# Fitting a nanobody to a conserved Methanothermobacter protein

A surface that mixes acidic and hydrophobic side chains poses a chemical problem: a binder must cover the greasy parts without stripping water from charges it cannot pair. The target here, a conserved protein from Methanothermobacter, presents such a site. All structures below, and all gains and losses, are computational estimates rather than measurements.

Target sequence: MKIIDLTHKIEDSMPVFPGDPPVKLRIESSDADYITSSLSLGMHTGTHIDAPLHAHCSALTVDGIGLEELTGEGFLVSGGEILNGGDIAVIRTGWSSRWGSEGYFRDYPGIKRRLAEELVEHEVLGVCVDGPSVDRPGETDIHKLLLKNGIWIVENITNTDLLPPKFRLFVVPLSVRAEASPARVFAVTGSGSGSSKDRSSFQR

Starting nanobody: EVQLVESGGGLVQTGDSLRLSCAASGSISFFPRMAWFRQAPGKQRELVARVMGLGFEKYADFAKVRFTISRDTAKQTVYLQMSSLRPEDTAVYYCAVILGSTYYWGQGTQVTVSS

Structure prediction before any mutation:
Amino acid sequence: MKIIDLTHKIEDSMPVFPGDPPVKLRIESSDADYITSSLSLGMHTGTHIDAPLHAHCSALTVDGIGLEELTGEGFLVSGGEILNGGDIAVIRTGWSSRWGSEGYFRDYPGIKRRLAEELVEHEVLGVCVDGPSVDRPGETDIHKLLLKNGIWIVENITNTDLLPPKFRLFVVPLSVRAEASPARVFAVTGSGSGSSKDRSSFQR
Amino acid sequence: EVQLVESGGGLVQTGDSLRLSCAASGSISFFPRMAWFRQAPGKQRELVARVMGLGFEKYADFAKVRFTISRDTAKQTVYLQMSSLRPEDTAVYYCAVILGSTYYWGQGTQVTVSS
Repeated sequence: MKIIDLTHKIEDSMPVFPGDPPVKLRIESSDADYITSSLSLGMHTGTHIDAPLHAHCSALTVDGIGLEELTGEGFLVSGGEILNGGDIAVIRTGWSSRWGSEGYFRDYPGIKRRLAEELVEHEVLGVCVDGPSVDRPGETDIHKLLLKNGIWIVENITNTDLLPPKFRLFVVPLSVRAEASPARVFAVTGSGSGSSKDRSSFQR
Repeated sequence: EVQLVESGGGLVQTGDSLRLSCAASGSISFFPRMAWFRQAPGKQRELVARVMGLGFEKYADFAKVRFTISRDTAKQTVYLQMSSLRPEDTAVYYCAVILGSTYYWGQGTQVTVSS
């Protein structure tokens, strides 16, 4: 069994999407017994989940998403193809290698509309992407397509090159009544995942 | 594992209504994706309606007007309200849950619409 952390660290003054609130992480007190800190950030900071409220697809906020919808059989999508499917798609574009660079929040690729439509058809619970958005800069169509079909979105994951084709995925956000939340995202790999039922043909 | 208990089928006349029920249970307490399928004699199993992730719903074209899917989250029970039934709706109706890419099926409940 191996755990792979797919989460970017939250750090004071870390990169944020242009126009989003800055990250402030401060030690508020420090004495011989205790250290106490405060954190201020935008809800779309670093590795985060979008709820349907984000694109006005419903009133559903992050705290309303059931935990069983935030875990499942993860499958890696590389090169725009879905081979076997599962509960949660992890889309590797390679963009995470640019994290911290001046251009990370510019010219990111998003995902192709054909792939998004295929994910809807496969009825995945959620989609994770290794860049700042499932959309290309300035576009909103992929967010709306996914969220209006009940598919949550995680953005800004990393370490996807460490993932096998299949794994157990966990998305752990704050229980917050908001359109999005930072989340700890990780995969568990190895023998003992119990997904081996007969693959019946899916009828749409 | 997953267990599905279907009920509510029977013999009815053209124009009648029926409500099908399916209670899901197993090693998990919440089934985000539940569906109704049907299979008429000599035909392939086809989707009727489903509850998707985050409570969204999808219907087959023939079902959009006459059938309504709903869920009691506390009971993990999915319902299919069927109205204005026609002889061509005669089929075995199957409840399904989807975990990963795997379908788990109920035993089916017969619906027969006469004349």

Numbering is sequential along each chain, not by an antibody scheme. Replacements are always in the binder, and each candidate is compared with the working design, the best so far.

## 1. Positions 54 and 56

Q: What does Leu54→Met + Phe56→Val do in CDR2?

A: It is predicted to improve binding greatly and becomes the working design. Met54 keeps leucine's contacts with target Pro52, Leu60, Ile65, Gly150 and Trp152, retains the backbone hydrogen bond to target Glu69, and adds target Ile151. Val56 trades target Lys148 for Gly150, while binder Lys58 gains a hydrogen bond to target Asn149. Flexible methionine may suit the hydrophobic pocket, though either replacement could be responsible.

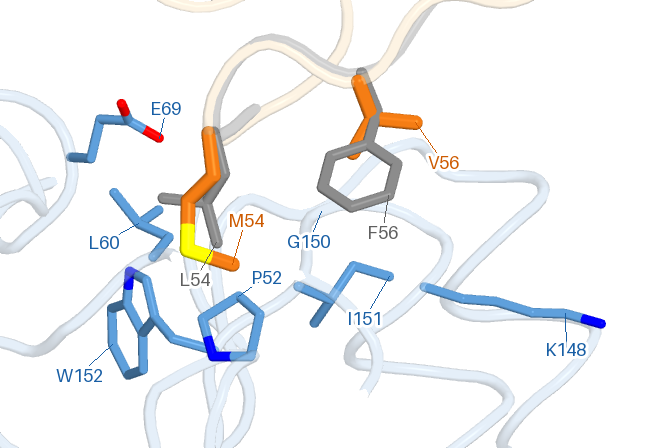
Leu54→Met + Phe56→Val near target Lys148, Ile151 and Trp152, with old side chains gray, new ones orange and target residues blue. Throughout, dashed lines are the polar contacts of just the one model drawn; a bond that most other predictions lack is treated as absent in the text.

## 2. Positions 32, 33 and 99

Q: How does Pro32→Ile + Arg33→His + Leu99→Trp fare?

A: This candidate is computed to be unfavorable. In a shifted pose, Ile32 adds target Glu68 and Trp99 lies against target Asp87 and Arg199. However, the shorter, mostly uncharged His33 lacks arginine's salt bridge to target Asp87, a loss that may outweigh the added packing.

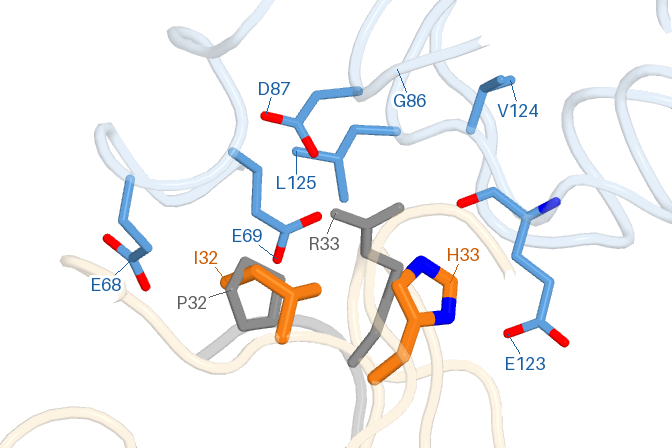
Pro32→Ile + Arg33→His beside target Glu68, Asp87, Glu123 and Leu125.

## 3. Positions 50 and 53

Q: What follows from Arg50→Asn + Gly53→Ser?

A: The pair is predicted to be strongly deleterious. No reliable pose emerges, so only the old contacts offer clues. Neutral asparagine cannot reproduce Arg50's salt bridge to target Glu123, and serine may crowd the spot where Gly53 grazes target Glu69, Leu125 and Gly150.

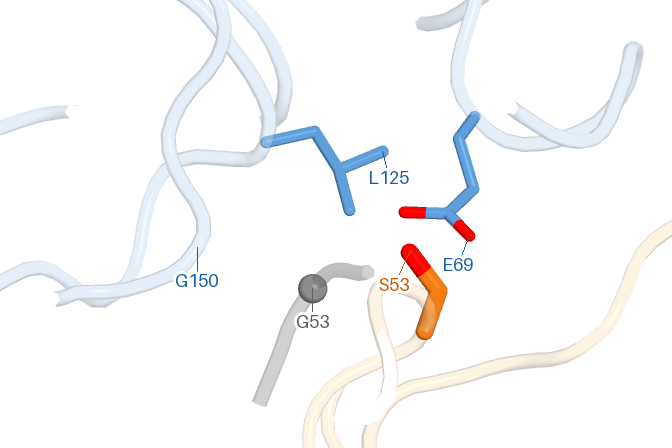
Gly53→Ser laid onto the working design's pose, near target Glu69, Leu125 and Gly150.

## 4. Positions 30, 54 and 100

Q: What about Phe30→Tyr + Met54→Leu + Gly100→Ser, spanning all three CDRs?

A: It is predicted to impair binding. The pose moves, with Tyr30 losing target Glu69, Leu54 losing target Ile151 and binder Met52 leaving target Glu123. A new hydrogen bond from binder Ser101 to the backbone of target Gly86 apparently does not compensate.

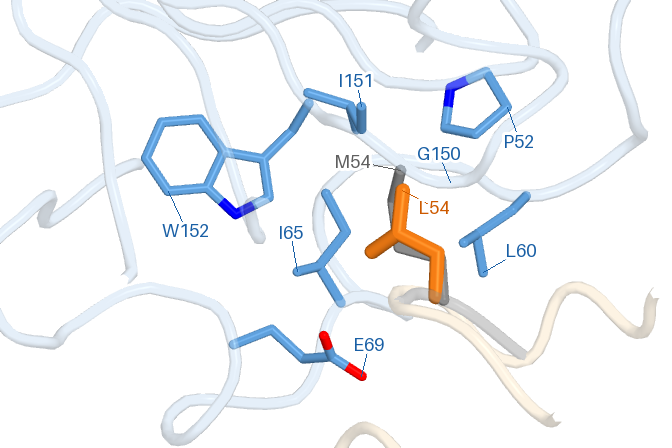
Met54→Leu among target Pro52, Leu60, Ile65, Ile151 and Trp152.

## 5. Positions 50 and 58

Q: What is the effect of Arg50→Asn + Lys58→Leu?

A: The effect is computed to be highly unfavorable, and the binder cannot be placed with confidence. Arg50 pairs with target Glu123 in the working design, and Lys58 hydrogen-bonds to target Asn149. Removing both positive charges plausibly weakens attraction to this acidic site.

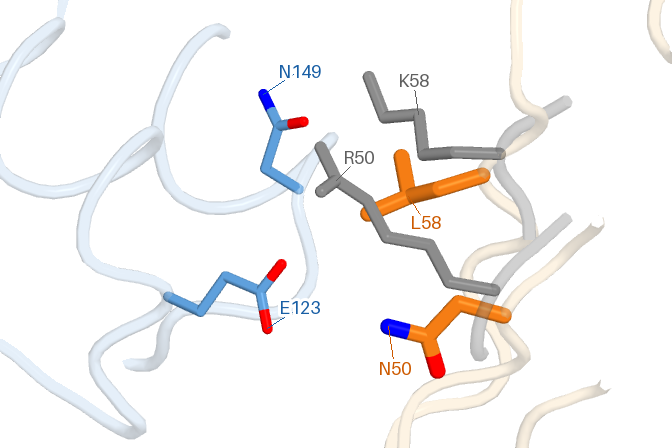
Arg50→Asn + Lys58→Leu with target Glu123 and Asn149.

## 6. Positions 30 and 100

Q: How does Phe30→Ser + Gly100→Ser compare?

A: It is predicted to be beneficial, and both replacements are kept. As the pose adjusts, Ser30 touches target Glu68 but not Glu69. Ser100 preserves the backbone hydrogen bond to target Asp87, meets target Gly86 and adds a hydrogen bond to target Glu73. That bond may help, but candidate 4 carries Ser100 without forming it, so context seems to matter.

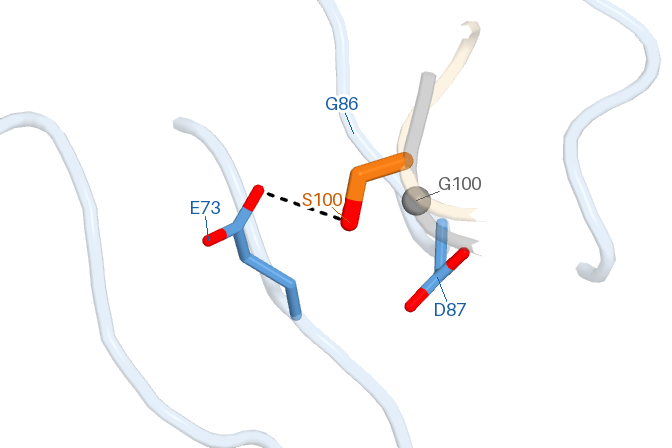
Gly100→Ser beside target Glu73, Gly86 and Asp87.

## 7. Positions 50 and 53

Q: What happens with Arg50→Met + Gly53→Phe?

A: Binding is predicted to be severely impaired, with no dependable pose. Methionine offers length but no charge for target Glu123, and a phenyl ring probably needs more room than Gly53 has beside target Glu69 and Gly150.

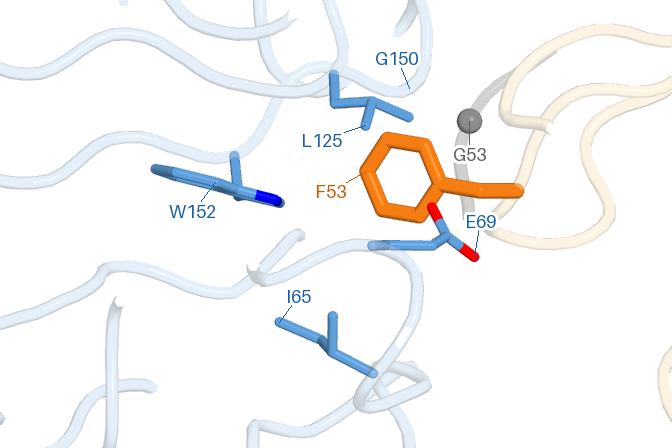
Gly53→Phe laid onto the working design's pose, near target Glu69, Leu125 and Gly150.

## 8. Positions 53, 54 and 58

Q: Where does Gly53→Tyr + Met54→Gln + Lys58→Asn lead?

A: The combination is predicted to be strongly deleterious, leaving the pose uncertain. Glutamine would bring a polar amide into Met54's hydrophobic pocket, with a bulky tyrosine next door. Lys58 by now only brushes target Asn149, so that contact may matter less.

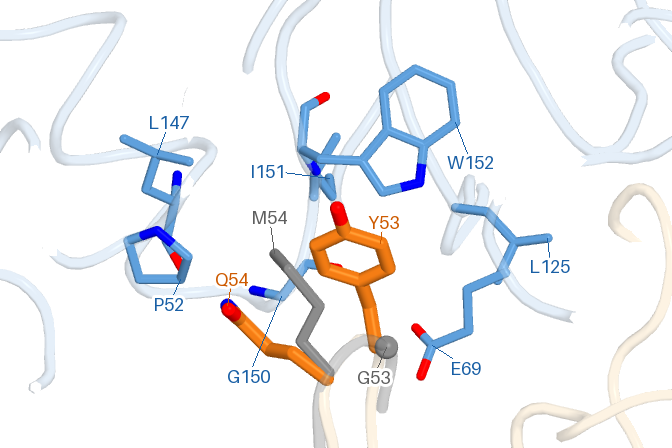
Gly53→Tyr + Met54→Gln laid onto the working design's pose, near target Pro52, Glu69 and Trp152.

## 9. Positions 30 and 56

Q: What does Ser30→Tyr + Val56→Ala bring?

A: It is computed to be very unfavorable and yields no trustworthy complex. Tyrosine, also present in candidate 4, may fit poorly beside target Glu68, while alanine trims the side chain that rests on target Gly150.

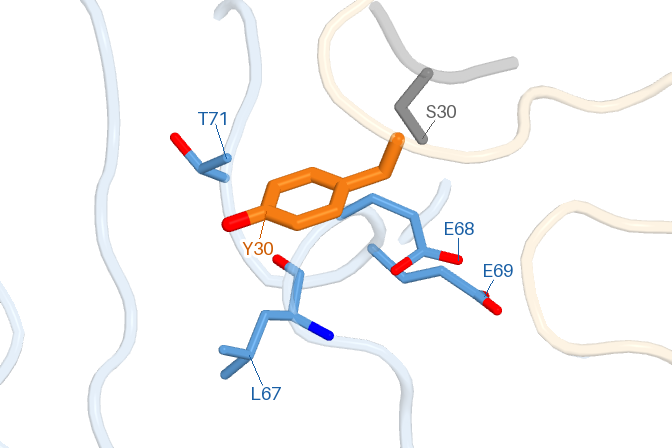
Ser30→Tyr laid onto the working design's pose, near target Glu68 and Glu69.

## 10. Positions 33 and 103

Q: How does the design respond to Arg33→Gly + Tyr103→Val?

A: The change is predicted to impair binding sharply, and no clear pose results. Glycine removes the side chain that pairs with target Asp87 and lies against Leu125, while valine lacks tyrosine's hydroxyl for hydrogen bonding to target Glu123. Either loss could contribute.

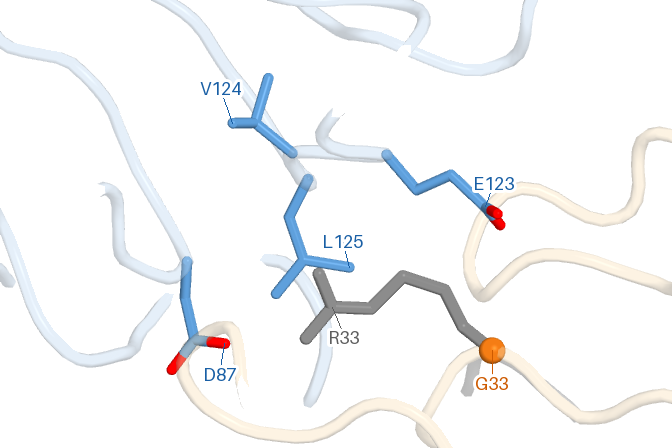
Arg33→Gly laid onto the working design's pose, near target Asp87, Glu123 and Leu125.

## 11. Positions 32 and 100

Q: What comes of Pro32→Ala + Ser100→Lys?

A: This candidate is predicted to be highly deleterious, and its placement is unresolved. Losing proline, which contacts target Glu69 and Leu125, may loosen CDR1. Lysine might be too long for serine's place, despite the nearby target acids Glu73 and Asp87.

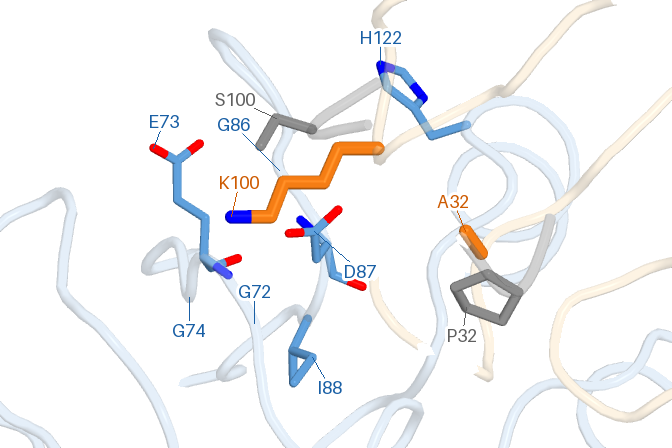
Pro32→Ala + Ser100→Lys laid onto the working design's pose, with target Glu73, Gly86 and Asp87.

## 12. Positions 28, 50 and 101

Q: How does Ile28→Thr + Arg50→Lys + Ser101→Asp fare?

A: It is computed to be favorable, and all three replacements join the working design. Lys50 preserves the salt bridge to target Glu123. Asp101 hydrogen-bonds to target His122 instead of the Gly86 backbone, perhaps offsetting binder Ser100's lost bond to target Glu73. Position 28 makes no lasting contact, so its role is unexplained.

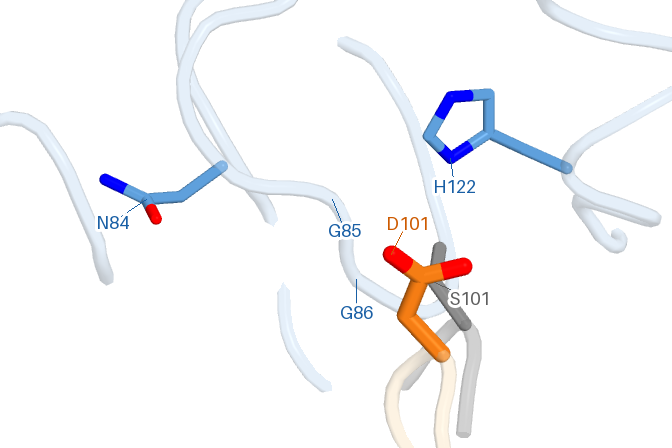
Ser101→Asp beside target Gly85, Gly86 and His122.

## 13. Positions 33 and 50

Q: What does Arg33→Lys + Lys50→Glu do?

A: It is predicted to impair binding greatly. Lys33 keeps the hydrogen bond to the backbone of target Glu123 but loses the salt bridge to target Asp87. Glu50 puts a negative charge beside target Glu123, probably turning attraction into repulsion.

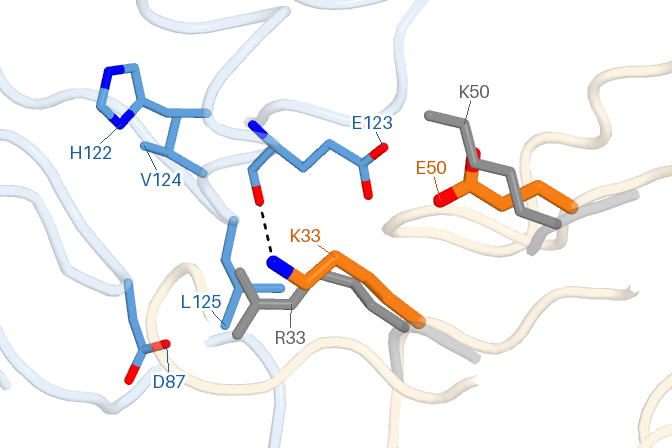
Arg33→Lys + Lys50→Glu near target Asp87, Glu123 and Leu125.

## 14. Positions 50, 54 and 101

Q: What happens when Lys50→Arg + Met54→Leu + Asp101→Ser restores three starting residues?

A: The result is predicted to be deleterious. The pose shifts, separating binder Pro32 from target Glu69 and binder Val56 from target Asn149. Yet Arg50 keeps its salt bridge, Leu54 reaches target Ile151, Ser101 bonds to target His122, and binder Arg71 gains a salt bridge to target Glu68. The contacts do not clearly explain this outcome.

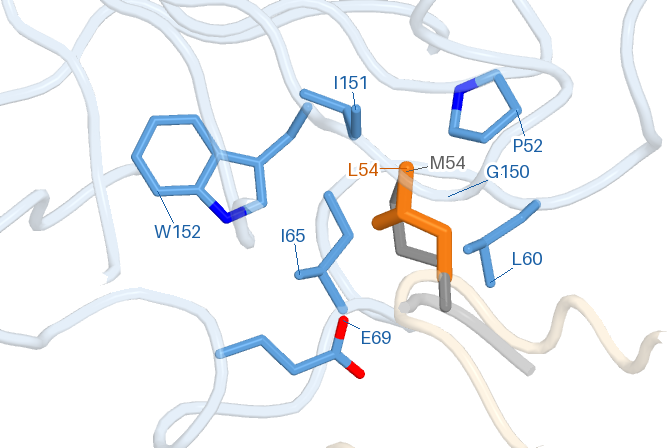
Met54→Leu with target Leu60, Ile65, Ile151 and Trp152.

## 15. Positions 53 and 54

Q: What is the effect of Gly53→Tyr + Met54→Phe?

A: The pair is computed to be strongly unfavorable, with no convincing pose. Adjacent aromatic rings may be too bulky for the space that glycine and methionine occupy beside target Gly150.

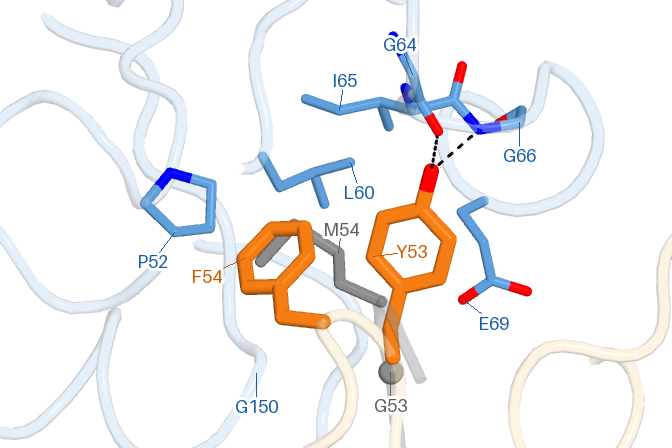
Gly53→Tyr + Met54→Phe near target Pro52, Leu60, Ile65 and Gly150.

## What the predictions favor

Candidate 12 is the best overall and is predicted to improve binding greatly over the start. It carries Ile28→Thr + Phe30→Ser + Arg50→Lys + Leu54→Met + Phe56→Val + Gly100→Ser + Ser101→Asp.

Final sequence: EVQLVESGGGLVQTGDSLRLSCAASGSTSSFPRMAWFRQAPGKQRELVAKVMGMGVEKYADFAKVRFTISRDTAKQTVYLQMSSLRPEDTAVYYCAVILSDTYYWGQGTQVTVSS

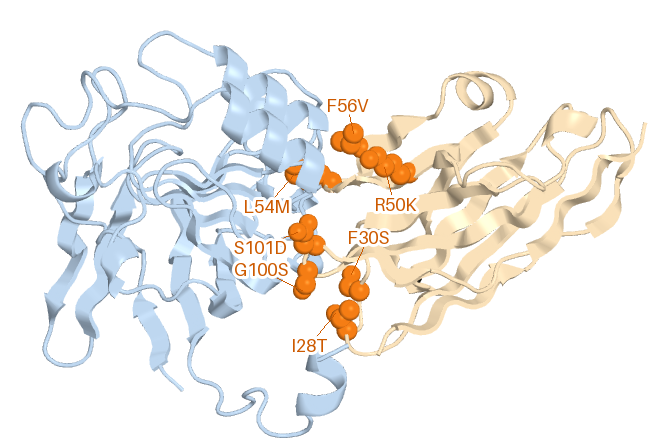
The final complex, with the target pale blue, the binder pale orange and side chains that differ from the start as orange spheres.

Because replacements come in groups, individual preferences are inferences. The predictions favor positive partners for the target's acids: binder Arg33 for Asp87, and lysine or arginine at binder position 50 for Glu123. They favor a flexible hydrophobic side chain at 54, preferably methionine, in the pocket around target Leu60, Ile65 and Trp152, flanked by binder Gly53 and Val56. Around this core, they favor binder Pro32, small polar residues at 30 and 100, and hydrogen bonds from Asp101 to target His122 and from Tyr103 to target Glu123.

They disfavor a neutral or acidic residue at 50, replacing Arg33, enlarging Gly53, a polar or aromatic residue at 54, and bulky side chains at 30 or 100.